The starting design is an antibody Fv that sits against a LuxR-family regulatory protein from Actinomycetes, using loops from both of its chains.

Target sequence: MLTTRELRIAELAARGLSNQEIGERLGLPSRTVGACLYRIFSRLGVTARAQLGEALKEHVAPAPAACVV

Starting design: VH: EVQLVQSGGGLVKPGGSLRLSCAASGITVSDNIMSWVRQAPGKGLEWVSVILQNGNTDYADSVKGRFTISRDNSKNTLYLQMNSLRAEDTAVYYCARIDTGYSDSATLGYWGQGTLVTVSS VL: DIQMTQSPSSLSASVGDRVTITCRASQSVEYNLNWYQQKPGKAPKLLIYAADRLQSGVPSRFSGSGSETEFTLTISSLHPDDFATYYCQQTYGGIPGTFGQGTKVEIK

Structure prediction before any mutation:
């Protein structure tokens, strides 16, 4: 299960944003975004950024946890 | 101490099959991202396959449909089943763990000793 | 696929020389670039990760630099133990990532 921050990072990466672009949007260092993406890969069971979009369609976060900032 | 001890290599004819083994100690194979990387004689490194903690797998295009990565958790062992072997599959095959811990990179920090596979008529 | 190209393919150098090896990516990999050392008959050994981070236990004469599409591994003063083949690897697009073709460092 992804945290709220991890879900947001994954969604932006699935749209094709770079780690730097994601970091600029979320107020995070680009290296922090990169580290999060490797954890996201493991949690979603994917091996590549190109797989994130399809994997997120199958990921259903618990509604209350997903709505918390 | 993490150790990856490989076995199962050898000489095989084109079209044949071979299964490589990688016995782990110091880590649990199913708790880690495990991979196979190969190196043809005198050539560079080429990743072959990966298996994630949840069991999902991926393969290099050159081996898709012919090679299968798997693991046996009771034996703490990683396998590579190689079918329909071709001369270009001749290489030293390494098993390795992909480390994604707290670092901002994914790395191959632990490697087996390598196993030679020769595909020759 | 992100292709990684190293230059030179090989070089000859003497103990004490400064050595620079370049790795170029076909598209930006930001900082997700590792360097490995491999000696004949041995498995590769991780030297540098995330472009410029030194792996634990690796001598400080090794350093990495660069970002996006161009990266450099530098050995400030070659030791006899450093004659080996060096590989870069990107991990930006996925895991495991793709490797460069290698750079062989030989004794002059």

Residues are numbered sequentially along each chain. Structures and binding outcomes alike are computational predictions, and none has been measured.

Heavy-chain CDR-H2 lies over the target loop running from Gly45 to Thr47, while light-chain CDR-L3 makes backbone hydrogen bonds with target Thr47 and Arg49. CDR-H3, CDR-L1 and CDR-L3 converge on the target's helical Tyr38. CDR-L1 also reaches target Asn19, and aspartates from both chains pair with target Arg31. Each mutant is built on and compared with the incumbent, the best design so far, which is initially this one.

What does heavy-chain p.Ala106Ser do in CDR-H3?

Result: Predicted binding is reduced. Ala106 packs against target Tyr38, and with serine the complex cannot be modelled confidently. A polar hydroxyl may suit this spot less well than a plain methyl, though there are no reliable new contacts to confirm it.

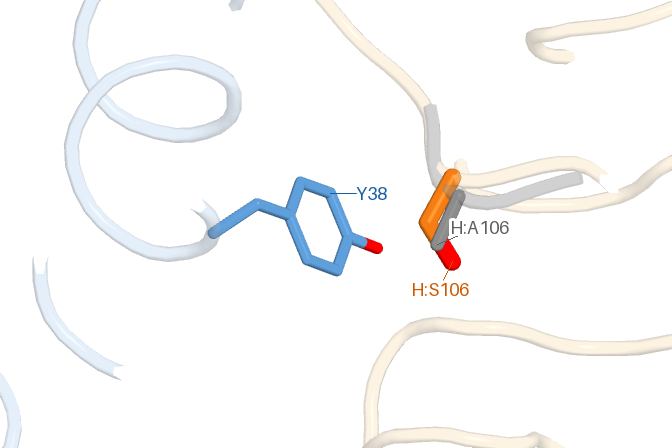
Heavy-chain p.Ala106Ser beside target Tyr38, with the old side chain gray, the new one orange and target residues blue. Here and below, any dashes link polar atoms that lie close in one sampled model; the description keeps to bonds found in a majority of the models.

How does light-chain p.Tyr31Phe fare in CDR-L1?

Result: The substitution is predicted to be tolerated, and the incumbent stays. Tyr31 packs on target Ser30 and Arg31 and hydrogen bonds to their backbone. Phenylalanine keeps only the Arg31 packing, while light-chain Glu30 gains a bond to target Ser18. The hydroxyl appears dispensable.

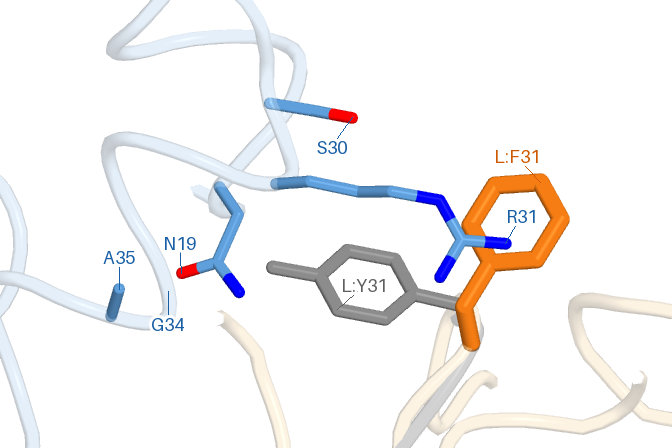
Light-chain p.Tyr31Phe with target Asn19, Ser30 and Arg31.

What happens with heavy-chain p.Ser103Tyr/p.Ala106Val, both in CDR-H3?

Result: Predicted affinity decreases sharply. In the incumbent, Ser103 grazes target Ala35 and Ala106 rests on target Tyr38; the mutant has no dependable pose. Both side chains grow, so crowding is plausible, but neither can be blamed individually.

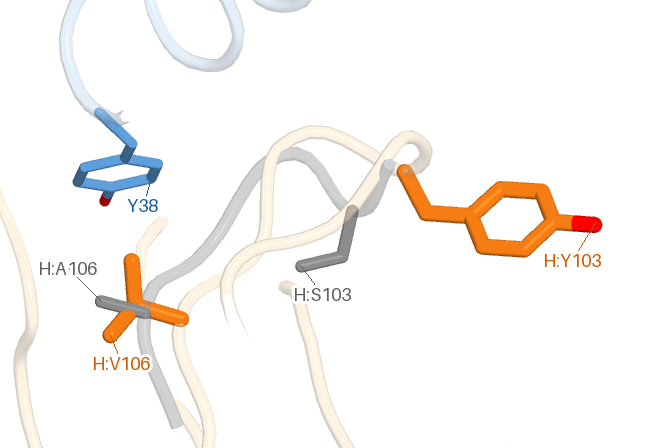
Heavy-chain p.Ser103Tyr/p.Ala106Val with target Tyr38.

What is the effect of heavy-chain p.Thr100Tyr in the same loop?

Result: Predicted binding is essentially unchanged, so Thr100 stays. Threonine packs on target Tyr38, and tyrosine keeps that contact while extending to target Arg39. There seems to be room for a ring, but no clear benefit from it.

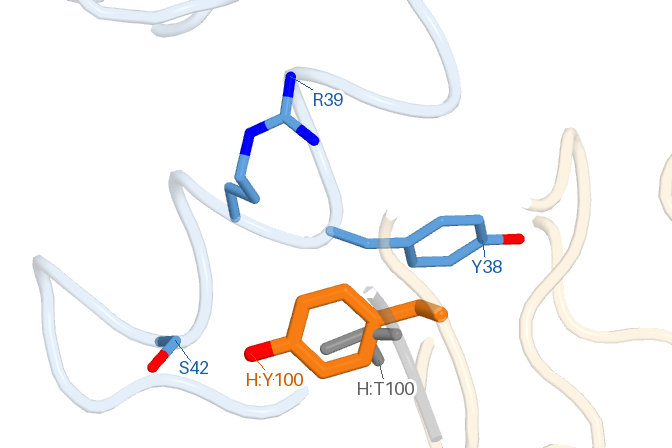
Heavy-chain p.Thr100Tyr with target Tyr38, Arg39 and Ser42.

How do heavy-chain p.Asp99Arg in CDR-H3 and light-chain p.Tyr31Asp in CDR-L1 fare together?

Result: The pair is predicted to be damaging. Light-chain Asp31 trades the tyrosine's packing and backbone bonds for a salt bridge with target Arg31, and light-chain Glu30 gains a bond to target Ser18. Heavy-chain position 99 makes no steady target contact either way. Losing the ring may cost more than the bridge returns, or the charge reversal may disturb CDR-H3.

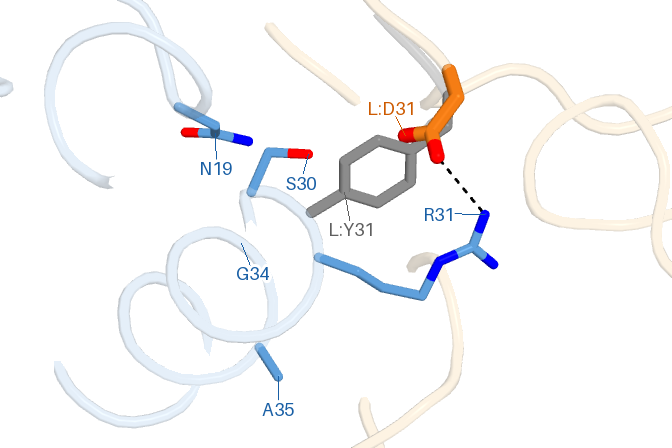
Light-chain p.Tyr31Asp with target Ser30, Arg31 and Gly34.

What comes of light-chain p.Thr91Ser/p.Gly94Tyr in CDR-L3?

Result: Predicted affinity decreases. Thr91 hydrogen bonds to target Tyr38 through both side chain and backbone, and Gly94 lightly brushes target Phe41, Thr47 and Ala48. The mutant's placement is uncertain. Removing threonine's methyl or replacing a flexible glycine with a bulky ring could each unsettle the loop.

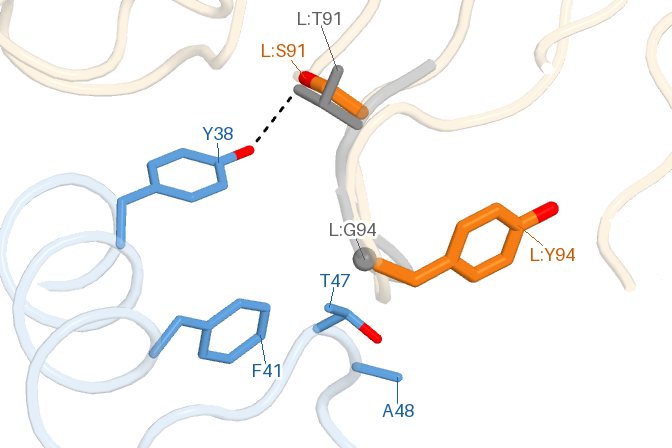
Light-chain p.Thr91Ser/p.Gly94Tyr with target Tyr38, Phe41, Thr47 and Ala48.

What does light-chain p.Asn32Gln do in CDR-L1?

Result: Predicted binding is improved, and this mutant becomes the incumbent. Asn32 hydrogen bonds to target Tyr38, whereas Gln32 bonds to both Tyr38 and target Asn19. The extra methylene probably lets the amide span the two. Heavy-chain Ala106 also gains a backbone bond to Tyr38, although light-chain Tyr31 loses its bond to the target Arg31 backbone.

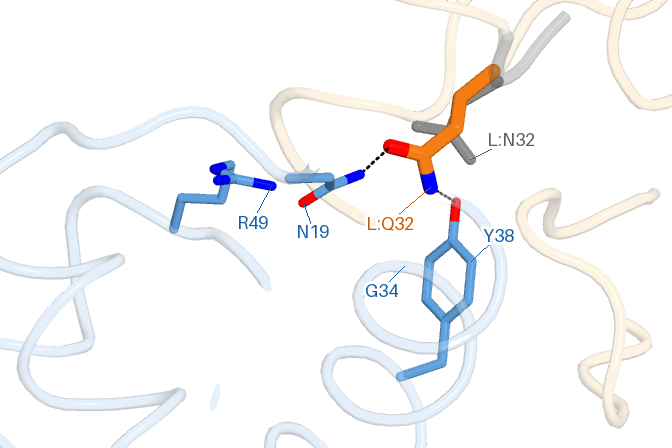
Light-chain p.Asn32Gln with target Asn19, Gly34, Tyr38 and Arg49.

What happens when heavy-chain p.Ser103Thr in CDR-H3 joins light-chain p.Gly93Thr in CDR-L3?

Result: Predicted affinity increases, and both substitutions are carried forward. The contacts do not explain why. Heavy-chain position 103 still only skims target Ala35 and Tyr38, light-chain position 93 keeps its backbone bond with target Arg49, and light-chain Tyr92 loses a hydrogen bond to Arg49. Branched threonines might steady the loops, but their contributions cannot be separated.

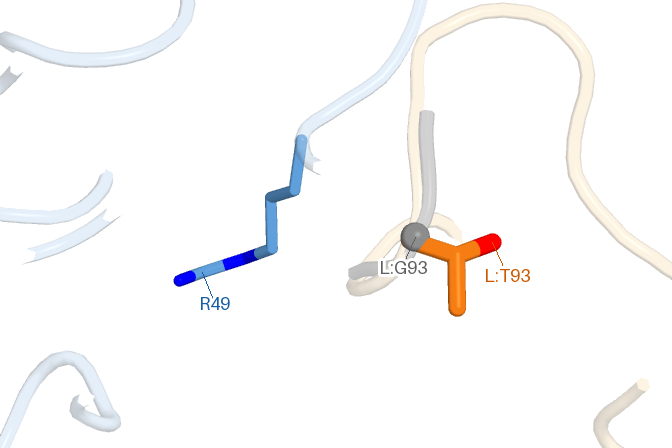
Light-chain p.Gly93Thr beside target Arg49.

How does heavy-chain p.Asn56Gln in CDR-H2 fare with light-chain p.Gly94Thr in CDR-L3?

Result: Predicted binding is reduced. Asn56 hydrogen bonds to the backbone of target Gly45, but the longer glutamine merely packs there. Thr94 turns glycine's glancing contacts into packing on target Ala48. The lost bond or the lost glycine flexibility could be responsible.

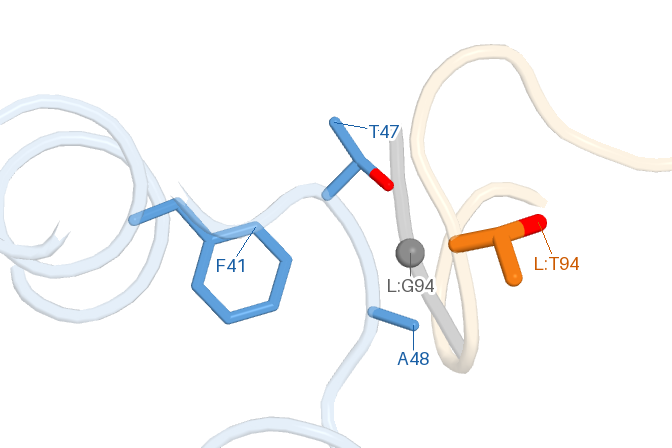
Light-chain p.Gly94Thr with target Phe41, Thr47 and Ala48.

What is the effect of light-chain p.Gln32Arg in CDR-L1?

Result: This substitution is predicted to be severely damaging. Gln32 links target Asn19 and Tyr38, and with arginine no convincing pose emerges. Arginine is longer, its side chain cannot accept hydrogen bonds, and it would bring positive charge near target Arg31 and Arg49. Any of these could matter.

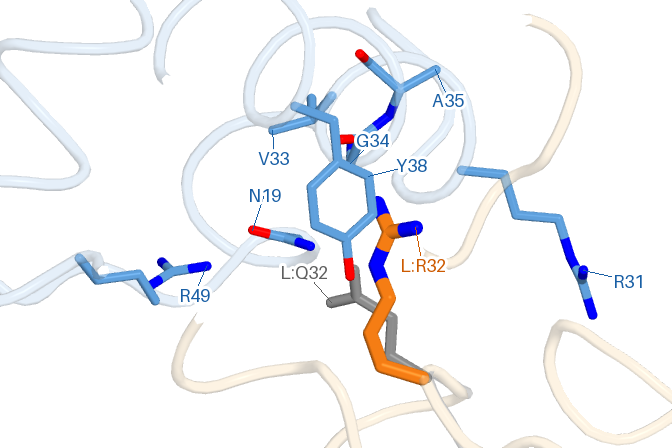
Light-chain p.Gln32Arg with target Asn19, Arg31, Tyr38 and Arg49.

What does heavy-chain p.Gly109Glu do near the end of CDR-H3?

Result: Predicted affinity is about the same, and the incumbent keeps its glycine. Neither residue touches the target consistently, so the added charge presumably has no partner there.

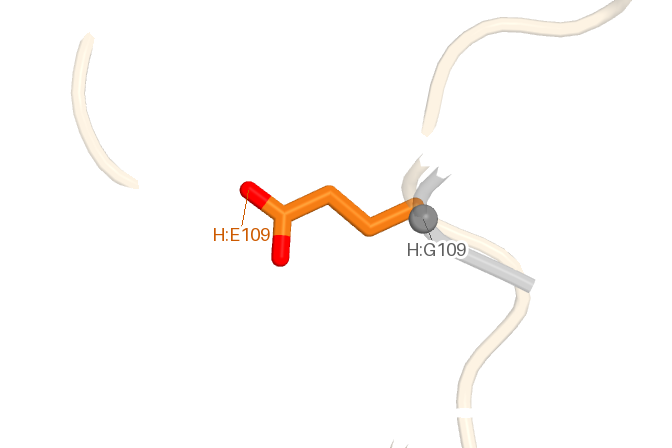
Heavy-chain p.Gly109Glu, with no target residue near enough to draw.

What comes of heavy-chain p.Asp58Leu/p.Ala106Leu, in CDR-H2 and CDR-H3?

Result: Predicted binding is greatly reduced. Leu58 still packs on target Thr47 but cannot make aspartate's hydrogen bonds to Thr47 and target Gln51. Leu106 still packs on target Tyr38 but loses the backbone bond to it. Light-chain Tyr92 also loses a backbone bond to target Arg49. Hydrophobic bulk seems a poor exchange for these polar contacts.

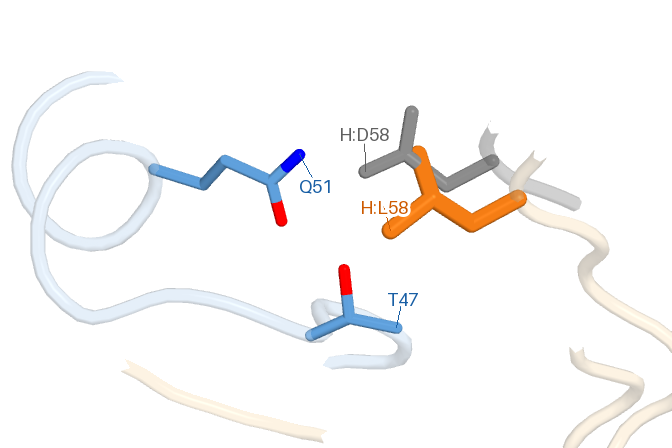
Heavy-chain p.Asp58Leu with target Thr47 and Gln51.

How does light-chain p.Tyr31Asp/p.Thr91Asn fare, in CDR-L1 and CDR-L3?

Result: Predicted affinity decreases steeply. Asp31 replaces packing on target Arg31 with a salt bridge, and Asn91 retains threonine's bonds to target Tyr38. The losses lie nearby: light-chain Glu30 and Gln32 both lose hydrogen bonds to target Asn19, and heavy-chain Ala106 loses its backbone bond to Tyr38. Substitutions that look reasonable locally can apparently disturb their neighbours.

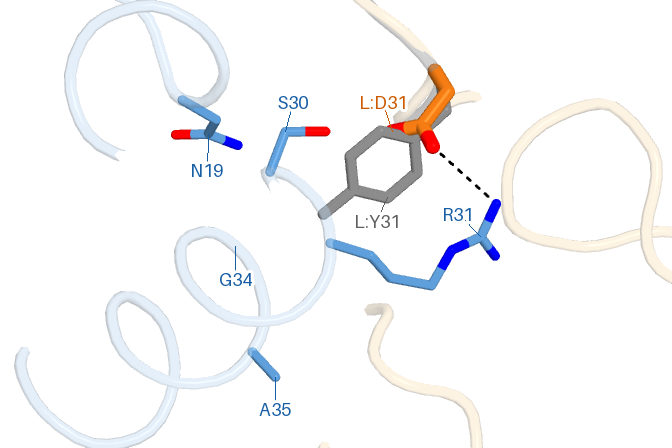
Light-chain p.Tyr31Asp with target Asn19, Ser30 and Arg31.

What happens with heavy-chain p.Asn56Leu in CDR-H2 and light-chain p.Ala50Tyr in CDR-L2?

Result: The combination is predicted to be highly damaging. Leu56 packs on target Gly45 without asparagine's hydrogen bond, and Tyr50 packs on target Arg31, which alanine only grazes. Heavy-chain Leu52 slips off target Gly45 and Val46, and heavy-chain Ala106 loses its bond to target Tyr38.

New hydrogen bonds join heavy-chain Asn54 to the target Ser42 backbone, light-chain Glu30 to target Ser18, and light-chain Tyr92 to target Arg49. Together these changes suggest a shifted, poorer fit.

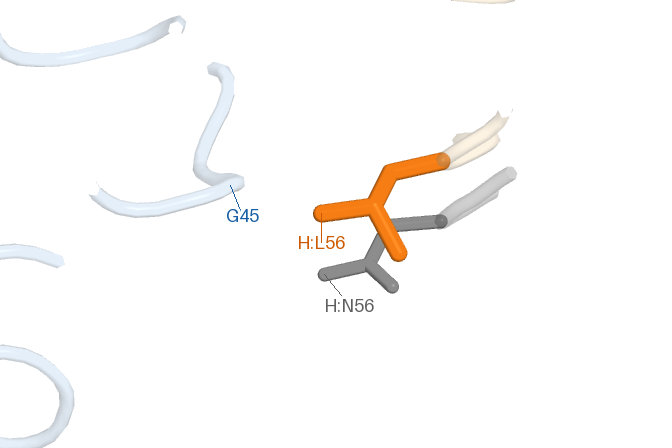
Heavy-chain p.Asn56Leu beside target Gly45.

What is the effect of heavy-chain p.Asp58Asn/p.Tyr102Ser, in CDR-H2 and CDR-H3?

Result: The pair is predicted to be advantageous and joins the incumbent. Asn58 keeps the hydrogen bond and packing with target Thr47 but drops the bond to target Gln51, and light-chain Ile95 stops packing on target Phe41. Position 102 has no steady target contact before or after. The contacts leave the gain unexplained, though a neutral amide may be cheaper to bury than a carboxylate.

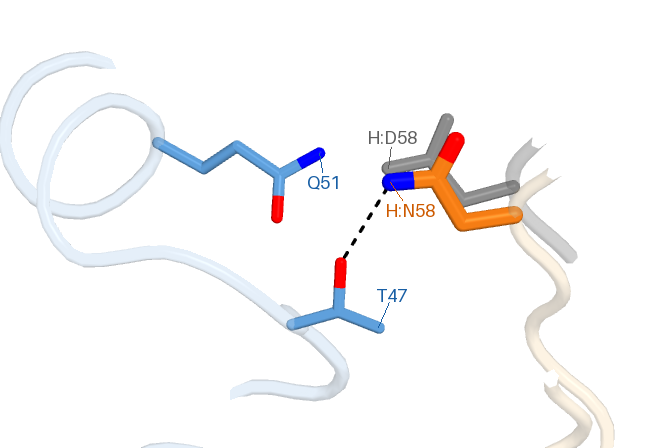
Heavy-chain p.Asp58Asn with target Thr47 and Gln51.

How do heavy-chain p.Asp104Leu in CDR-H3 and light-chain p.Asp52Arg in CDR-L2 fare?

Result: Predicted binding is reduced. Both aspartates form salt bridges with target Arg31. Leu104 keeps only the packing on that residue and leaves target Gly34, while Arg52 puts a like charge beside Arg31. Light-chain Glu30 also stops packing on target Ser18. Lost charge complementarity is the likely cause.

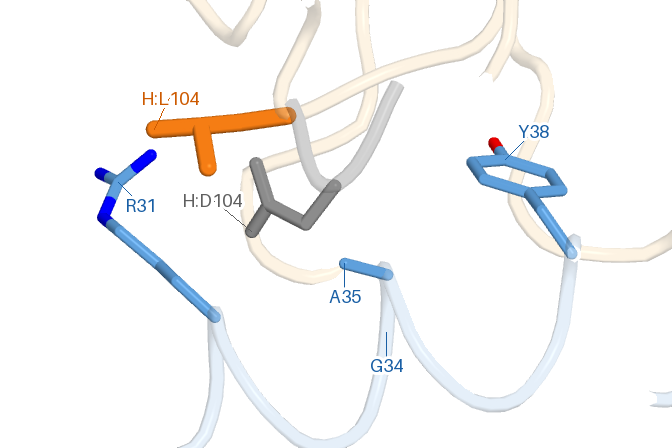
Heavy-chain p.Asp104Leu with target Arg31, Gly34, Ala35 and Tyr38.

What does heavy-chain p.Asn58Asp/p.Ala106Ser do, in CDR-H2 and CDR-H3?

Result: Predicted affinity decreases. Asp58 contacts target Thr47 much as asparagine does, while Ser106 packs on target Tyr38 without alanine's backbone bond. Heavy-chain Val50 and light-chain Ile95 lose their packing on Thr47, though Ile95 regains target Phe41. Since Ser106 alone is also unfavorable in the starting design, this says little about position 58.

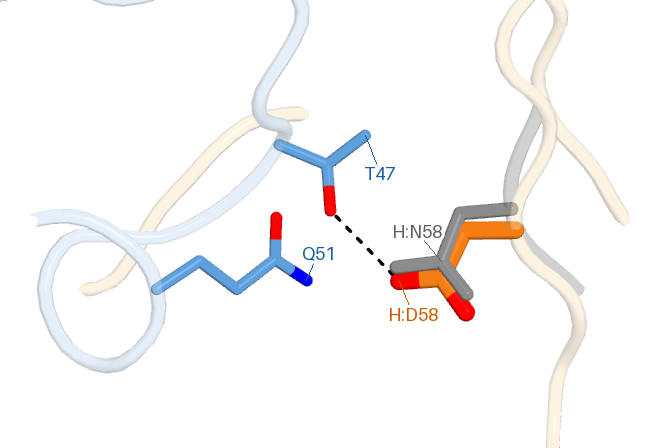
Heavy-chain p.Asn58Asp with target Thr47 and Gln51.

What comes of light-chain p.Tyr92Arg/p.Gly94Tyr in CDR-L3?

Result: These substitutions are predicted to be damaging. Arg92 packs on target Arg49 as tyrosine does and adds a backbone bond, but brings two positive charges together. Tyr94 packs on target Ala48, which glycine just brushes. Light-chain Tyr31 gains a bond to the target Ser30 backbone, while light-chain Glu30 loses one to target Asn19. Repulsion, loop strain or both may outweigh the new contacts.

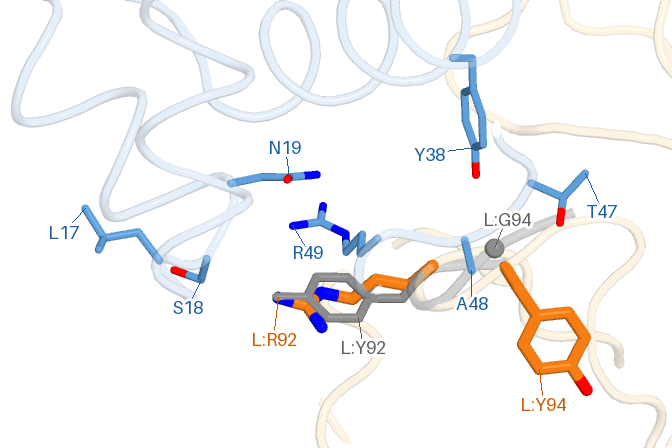
Light-chain p.Tyr92Arg/p.Gly94Tyr with target Asn19, Thr47, Ala48 and Arg49.

The best design overall carries heavy-chain p.Asp58Asn/p.Tyr102Ser/p.Ser103Thr and light-chain p.Asn32Gln/p.Gly93Thr. Its predicted binding is greatly improved over the start, and its interface is modelled with confidence.

Final design: VH: EVQLVQSGGGLVKPGGSLRLSCAASGITVSDNIMSWVRQAPGKGLEWVSVILQNGNTNYADSVKGRFTISRDNSKNTLYLQMNSLRAEDTAVYYCARIDTGSTDSATLGYWGQGTLVTVSS VL: DIQMTQSPSSLSASVGDRVTITCRASQSVEYQLNWYQQKPGKAPKLLIYAADRLQSGVPSRFSGSGSETEFTLTISSLHPDDFATYYCQQTYTGIPGTFGQGTKVEIK

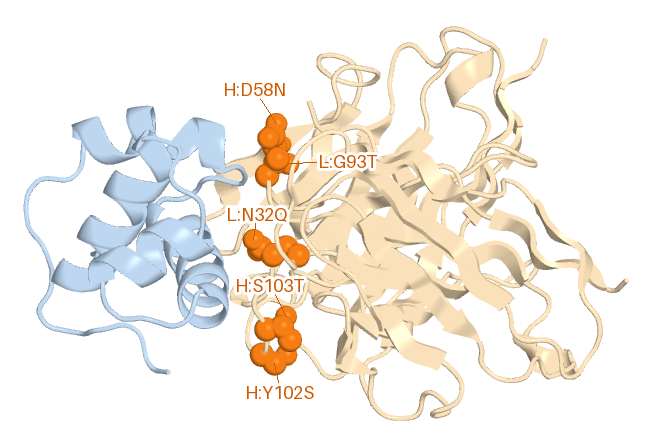
The whole final complex, with the target pale blue, the binder pale orange and side chains that differ from the start as orange spheres.

Around target Tyr38 and Asn19, the predictions favor a fitted polar network. Glutamine at light-chain 32, the only substitution to improve predicted binding alone, reaches both, supported by light-chain Glu30 and Thr91. Alanine at heavy-chain 106 packs on Tyr38, and every mutant replacing it does worse. Heavy-chain 100 accepts threonine or tyrosine.

Along the target's Gly45 to Arg49 stretch, the predictions favor short amides at heavy-chain 56 and 58, hydrophobic packing from heavy-chain Val50 and Leu52, and backbone bonds from light-chain Thr93 and Ile95. Light-chain Tyr92 and Gly94 are best retained, although their replacements are seen only in combinations.

Near target Arg31, the favored arrangement keeps aspartates at heavy-chain 104 and light-chain 52 and an aromatic ring at light-chain 31. The predictions argue against adding positive charge near target Arg31 or Arg49 and against trading hydrogen-bonding side chains for leucine. They give little reward to bulk that merely adds contact.